Student: The target is a nucleotidyltransferase domain protein from Planctomycetota: MALLSSDDLDRVLSVVKVRLREALSPVAVYFFGSYVYGTPTNDSDLDLIVVVESSDLPPHERDARAYRALRGLGVPKDVMVYTRAEFEERAALPVSFERTVKTRGRLIYAA

The starting binder is a nanobody, numbered sequentially along its chain: EVQLLESGGGLVQPGGSLRLSCAASGFTSSLYADSWVRQAPGKGPEWVSGITGSDGITYYAASVKGRFTISRDNSKNTLYLQMNSLRAEDTAVYYCARTRPRDLFDPNGPRGQGTLVTVSS

Here is the predicted structure of the unmutated complex.
Amino acid sequence: MALLSSDDLDRVLSVVKVRLREALSPVAVYFFGSYVYGTPTNDSDLDLIVVVESSDLPPHERDARAYRALRGLGVPKDVMVYTRAEFEERAALPVSFERTVKTRGRLIYAA
Amino acid sequence: EVQLLESGGGLVQPGGSLRLSCAASGFTSSLYADSWVRQAPGKGPEWVSGITGSDGITYYAASVKGRFTISRDNSKNTLYLQMNSLRAEDTAVYYCARTRPRDLFDPNGPRGQGTLVTVSS
Repeated sequence: MALLSSDDLDRVLSVVKVRLREALSPVAVYFFGSYVYGTPTNDSDLDLIVVVESSDLPPHERDARAYRALRGLGVPKDVMVYTRAEFEERAALPVSFERTVKTRGRLIYAA
Repeated sequence: EVQLLESGGGLVQPGGSLRLSCAASGFTSSLYADSWVRQAPGKGPEWVSGITGSDGITYYAASVKGRFTISRDNSKNTLYLQMNSLRAEDTAVYYCARTRPRDLFDPNGPRGQGTLVTVSS
């Protein structure tokens, strides 16, 4: 997969937002990783955290719904779905992965 | 399934340096995290350092910050821990682990066989 240009990235992210909004009704979506604060390569994924208000599903089933919604985009992606409570609790810790995403990631959608 | 093999341990004097290696095989997802955990004799496991796989962000326990450096060489699929200014309290068996990023700080996850570091005067 070739490295996405800035215009191609914006176009793909616009589609991502629509599909995730329709499938999961998120309260927020964060874009993070190499494309945001690293040096992306041809192997780089679109790294996404989707925050939903609540969920009755275990994390792996939520993730599967997000992957299905993003099927067919033609770009490699990785996605994790959190509830608001899960994400905010972890992001409030002084050091955590979720805090890094919240502070250095790109908020691409907010309800 | 990921397999992990630690190496590089040994006997070193206080103030000395040592570099640990961890060879990983298999898993290539960008949403992984690598960590070092140590266990001193008679003590529980202690998380030491971590690095997220896709973005290379590093994390350190307060006890080692400024002395230890975690790094990764993706071409060799190898994790490193450079340990400088070693102290007797750093004596432990050191283990590496690969997890999902949300589990990065958990010292109790699966790990390799370990490599012994002994710091003695």

What is the site like?

Tutor: It combines acidic and hydrophobic patches. The binder's CDR1 loop meets target F32, D45, D78 and M80; CDR2 meets Y37, V95, S96 and T100; CDR3 meets M80, Y82, S96 and F97. All structures and outcomes here are computed, with no experiments behind them.

Student: Binder S54 grazes target S34 and D47, and I57 rests on target T100. What does S54Y+I57E do to binding?

Tutor: It weakens predicted binding, so the starting design remains our reference, the best so far. No reliable pose emerges. Added bulk or charge could be responsible.

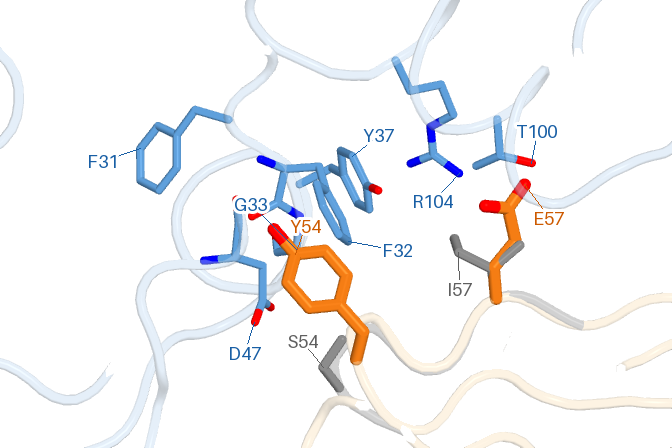
S54Y+I57E is overlaid on the reference pose near target Y37, D47 and T100, with old side chains gray, new ones orange and target residues blue. In every panel, a dashed line is a polar contact in that particular model; some don't hold up in repeat predictions, and the text doesn't count them.

Student: Binder D55 hydrogen-bonds to target Y37, while Y59 touches target V95 and S96 and bonds to T100. How does D55R+Y59R affect the favourability of binding?

Tutor: It is predicted to go down, leaving the binder's placement uncertain. Two long cations may suit this partly nonpolar surface poorly.

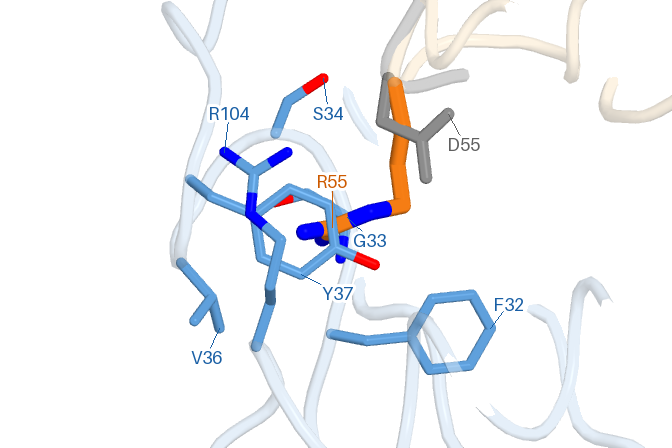
D55R is overlaid on the reference pose near target Y37 and R104.

Student: Binder S29 only brushes target D78. Is binding lost with S29N?

Tutor: No, a gain is predicted, and this becomes the reference. N29 finds no lasting partner, although binder Y59 gains contact with target F97. The local contacts don't explain the improvement.

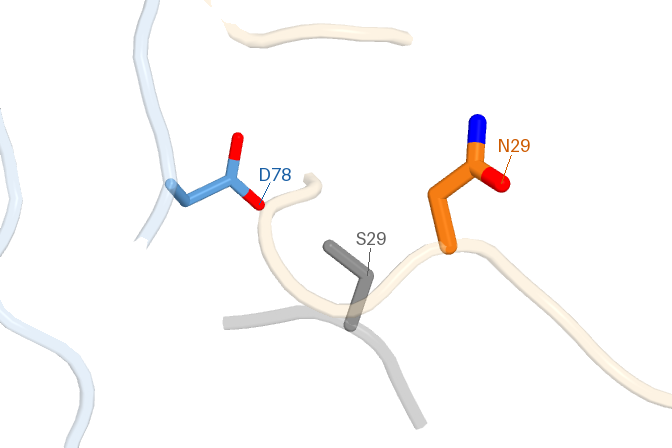
S29N is shown beside target D78.

Student: Binder I57 now touches target Y37. Binder R100 forms a salt bridge with target D78, bonds to V79's backbone and lies against M80. Does I57Q+R100H leave binding better or worse?

Tutor: Far worse, by prediction, with no dependable pose. Histidine is shorter than arginine and mostly neutral, so it probably cannot keep those interactions, though I57Q may also contribute.

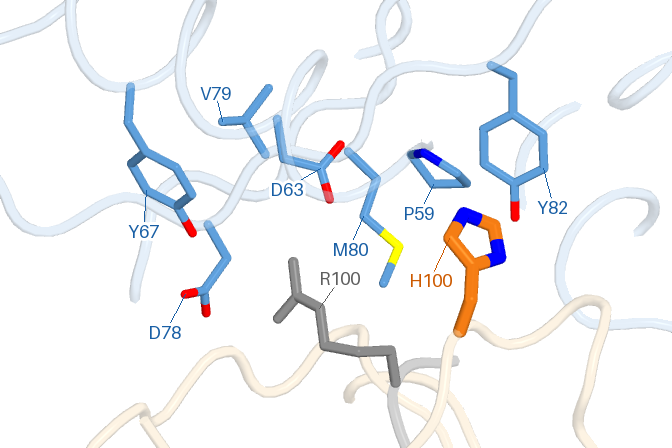
R100H is shown with target D63, D78, V79 and M80.

Student: Binder Y59 covers target V95, S96, F97 and T100. Binder R102 pairs with target D63 and touches M80 and Y82. Would you expect Y59S+R102Q to help engagement?

Tutor: No, I'd expect it to hinder engagement greatly. The binder has no convincing placement. Losing an aromatic ring and a positive charge together plausibly removes too much support.

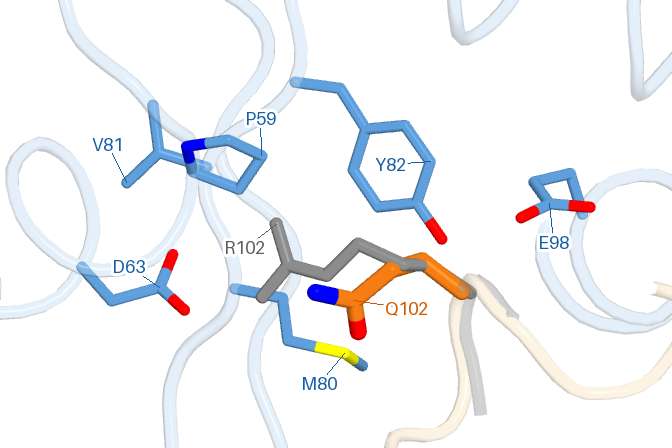
R102Q is overlaid on the reference pose near target D63, M80 and Y82.

Student: Binder L31 touches target F32 and D78, bonding to the latter through its backbone, and D55 leans on target Y37. What does L31I+D55N do to binding?

Tutor: It strengthens predicted binding, and both substitutions join the reference. I31 keeps those contacts and adds target D47, M80 and F97, while binder S30 gains hydrogen bonds to target D47 and D78. N55 makes only glancing contact, and binder I57 and Y59 lose some packing. Isoleucine's branching may fit the hydrophobic patch better, but removing D55's charge could also matter.

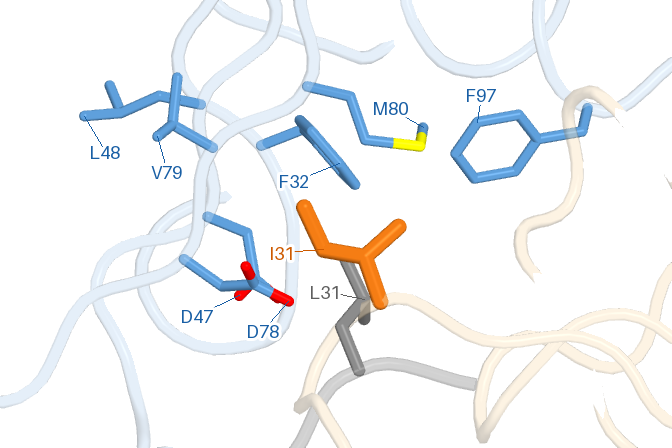
L31I is shown among target F32, D47, D78, M80 and F97.

Student: Binder I57 now sits against target S96. How does I57L affect the favourability of binding?

Tutor: It falls sharply in the prediction. L57 touches target T100 instead, and binder R102 loses its hydrogen bond to the backbone of target V81. Moving a methyl branch may disturb how the binder sits, with effects beyond its own loop.

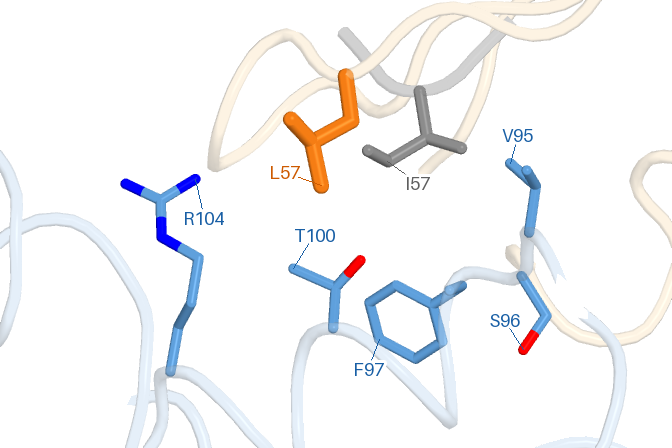
I57L is shown with target S96 and T100.

Student: Binder S30 hydrogen-bonds to target D45 and D47, and through its backbone to D78. Binder T52 touches target F97. Is binding lost with S30N+T52V?

Tutor: Yes, predicted binding declines steeply. V52 still touches target F97, but N30 merely skims Y67 and D78. Binder I31 loses target D47 and F97, and binder Y59 loses its bond to F97's backbone. New CDR2 contacts with target G33 and Y37 don't compensate. Asparagine may be too large for serine's place, though valine's effect isn't isolated.

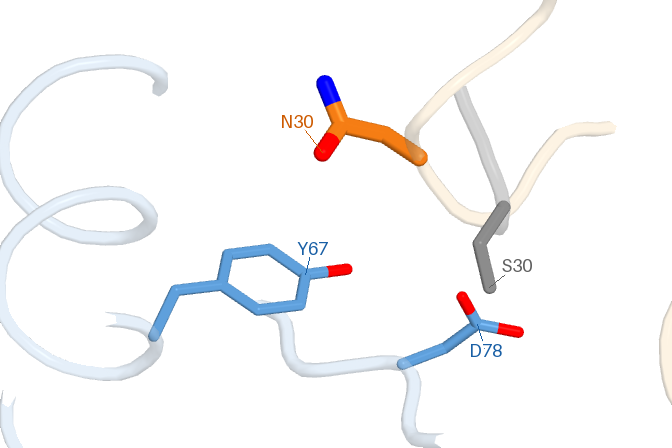
S30N is shown near target Y67 and D78, with the old binder overlaid on the new pose.

Student: Binder N29 now touches target D78, and S30 bonds to those aspartates. Tell me whether N29T+S30T leaves binding better or worse.

Tutor: Much worse, as modelled. T29 hardly reaches target D78, yet T30 keeps serine's bonds and adds another to D78. Adjacent beta-branched residues might strain the loop, but the contacts don't explain so large a drop.

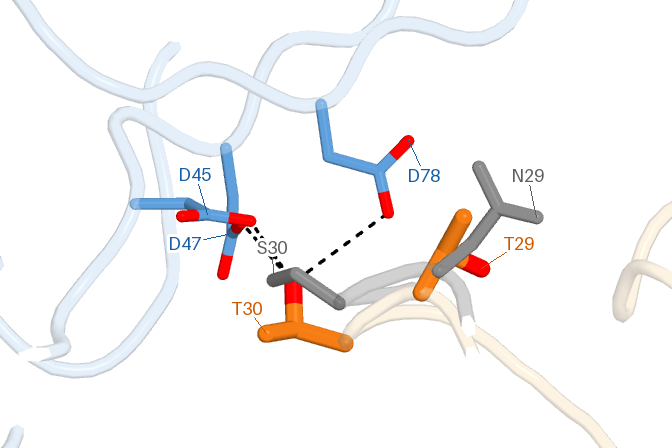
N29T+S30T is shown with target D45, D47 and D78.

Student: Binder R100 now bridges target D63 and D78, besides contacting V79 and M80. Would you expect R100K to help engagement?

Tutor: No, it is predicted to hinder it severely, and no trustworthy pose remains. Lysine keeps the charge, so arginine's reach and flat guanidinium group, which can bond to several partners at once, probably matter.

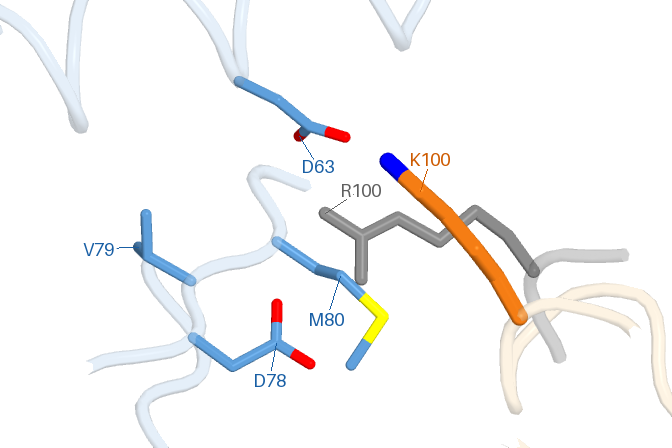
R100K is shown with target D63, D78, V79 and M80.

Student: Binder S30 holds the target's aspartates, while I31 nestles against target F32, D47, D78, M80 and F97. What does S30H+I31R do to binding?

Tutor: It greatly weakens predicted binding, and the pose is unresolved. Despite the nearby acids, arginine probably suits the hydrophobic patch poorly, and histidine may crowd serine's spot.

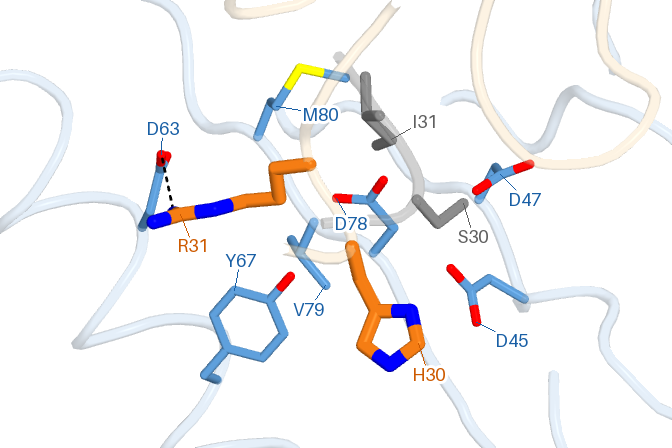
S30H+I31R is shown with target D45, D47, D78 and M80.

Student: Binder I57 and Y59 both touch target S96, and Y59 bonds to the backbone of target F97. How does I57Q+Y59R affect the favourability of binding?

Tutor: Computed favourability drops a long way, with no settled pose. Flexible polar side chains may be poor replacements for the packing along this edge of the site.

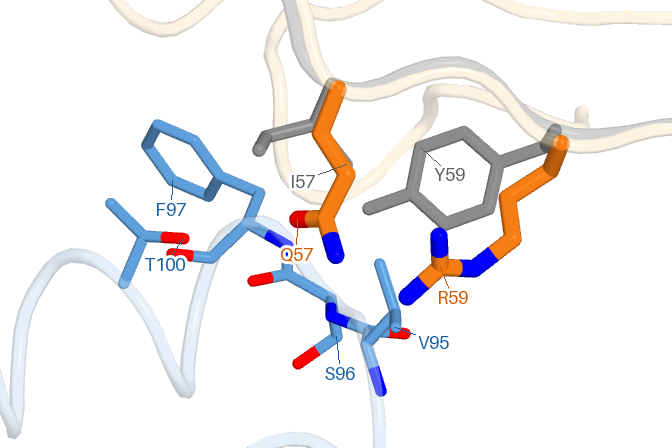
I57Q+Y59R is overlaid on the reference pose near target V95, S96, F97 and T100.

Student: Binder S30 offers its hydroxyl to target D45 and D47. Is binding lost with S30A?

Tutor: Yes, modelled binding declines. A30 touches target D45 and D78 and keeps the backbone bond to D78, but the bonds to D45 and D47 disappear. Since only the hydroxyl is removed, smallness alone seems insufficient.

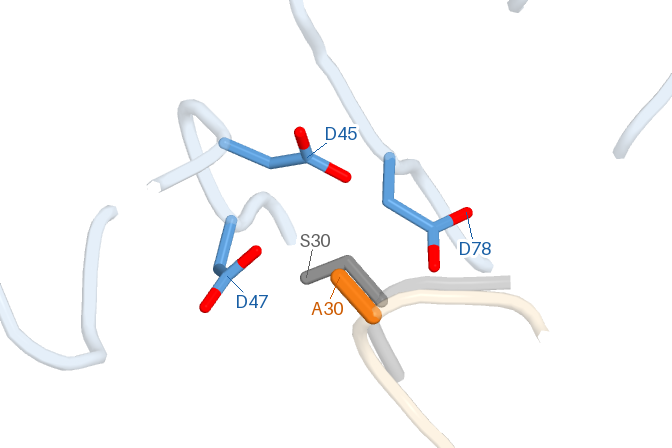
S30A is shown with target D45, D47 and D78.

Student: Binder I31 occupies the hydrophobic patch. Binder R102 pairs with target D63, lies against P59 and Y82, and bonds to V81 and R90. Does I31L+R102L leave binding better or worse?

Tutor: Far worse in the prediction, and the pose shifts. L31 misses target F97, while L102 keeps only contact with Y82 and R90. Binder N29 gains bonds to target Y67 and V79, and S30 trades target D47 for D78. Leucine at 31 was tolerated earlier, so I suspect the lost arginine, without proof.

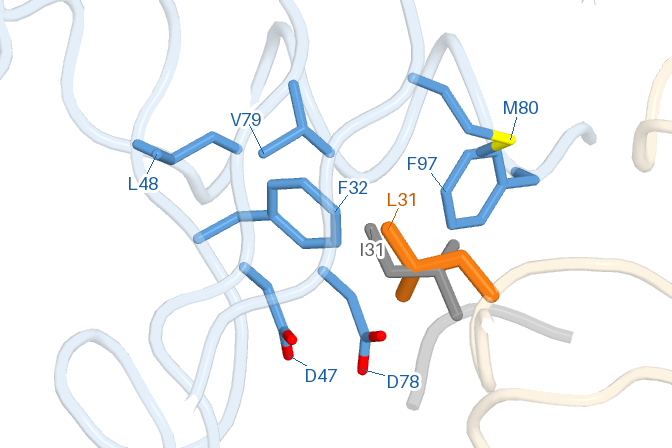
I31L is shown among target F32, D47, M80 and F97.

Student: With I31 in that same patch and binder F105 against target R90, would you expect I31F+F105P to help engagement?

Tutor: No, I'd expect a large setback, as no credible pose is found. Phenylalanine may overfill the patch, or proline may distort CDR3.

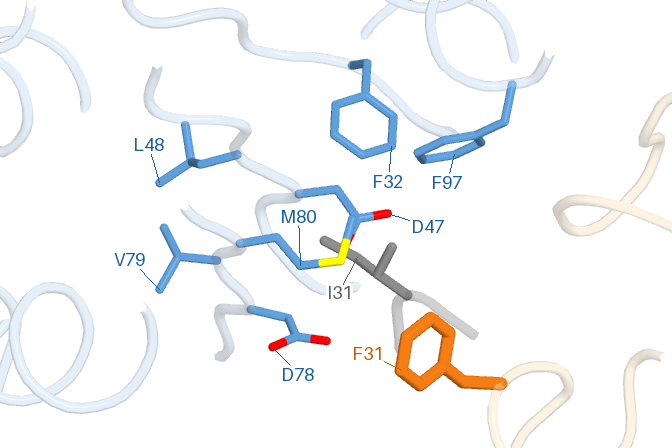
I31F is overlaid on the reference pose near target F32, M80 and F97.

Student: Binder P101 touches target M80 and F97, and F105 touches target R90. What does P101V+F105K do to binding?

Tutor: It strengthens predicted binding and becomes the reference. V101 retains target F97, while K105 has no consistent partner. Binder N29 gains a hydrogen bond to target D78, and R100 one to target Y67. Against that, binder S30 loses target D45 and its backbone bond to D78, and R102 approaches the target's positive R62. Replacing proline may let CDR3 settle differently, but neither substitution can take sole credit.

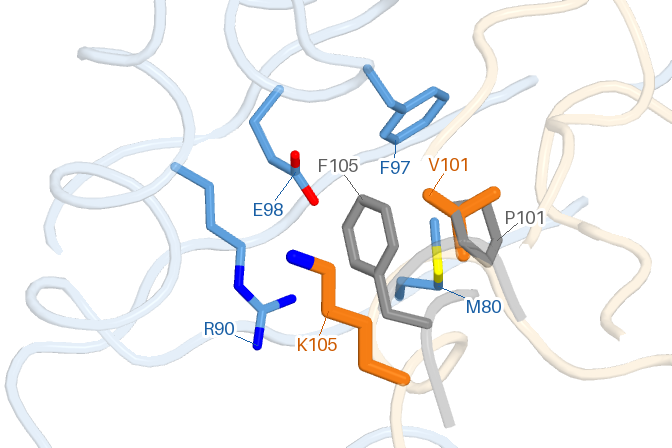
P101V+F105K is shown with target M80, R90 and F97.

Student: Which design is best overall?

Tutor: The one carrying S29N+L31I+D55N+P101V+F105K: EVQLLESGGGLVQPGGSLRLSCAASGFTNSIYADSWVRQAPGKGPEWVSGITGSNGITYYAASVKGRFTISRDNSKNTLYLQMNSLRAEDTAVYYCARTRVRDLKDPNGPRGQGTLVTVSS

Its predicted binding is far better than the starting design's, with moderate confidence in the interface.

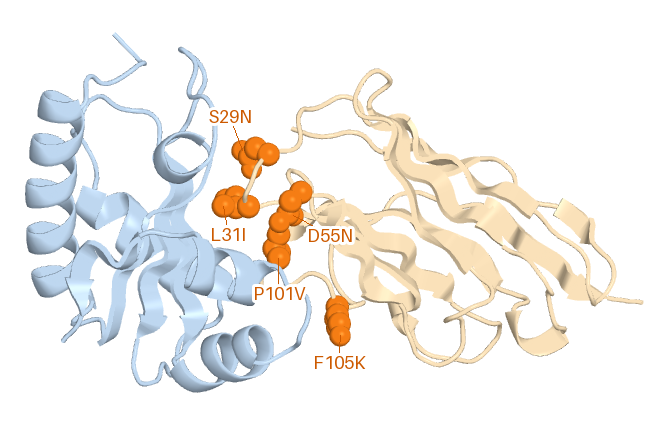
The final complex shows the target in pale blue and the binder in pale orange, with substituted side chains as orange spheres.

Student: So what does this target want from a binder?

Tutor: The predictions favour arginines at binder 100 and 102, pairing with target D63, bonding to the backbone of V79 and V81, and lying against M80 and Y82. In CDR1 they favour asparagine at 29 and serine at 30, bonding to target D78 and D47 respectively, with isoleucine at 31 against M80. Binder I57, Y59 and V101 supply nonpolar and aromatic packing along target V95 to F97.

They argue against bulky replacements at 30 and 31 and against charged or strongly polar ones at 57 and 59, though that evidence comes from paired substitutions. Even conservative changes deserve caution: R100K, I57L and S30A each lower predicted binding on their own.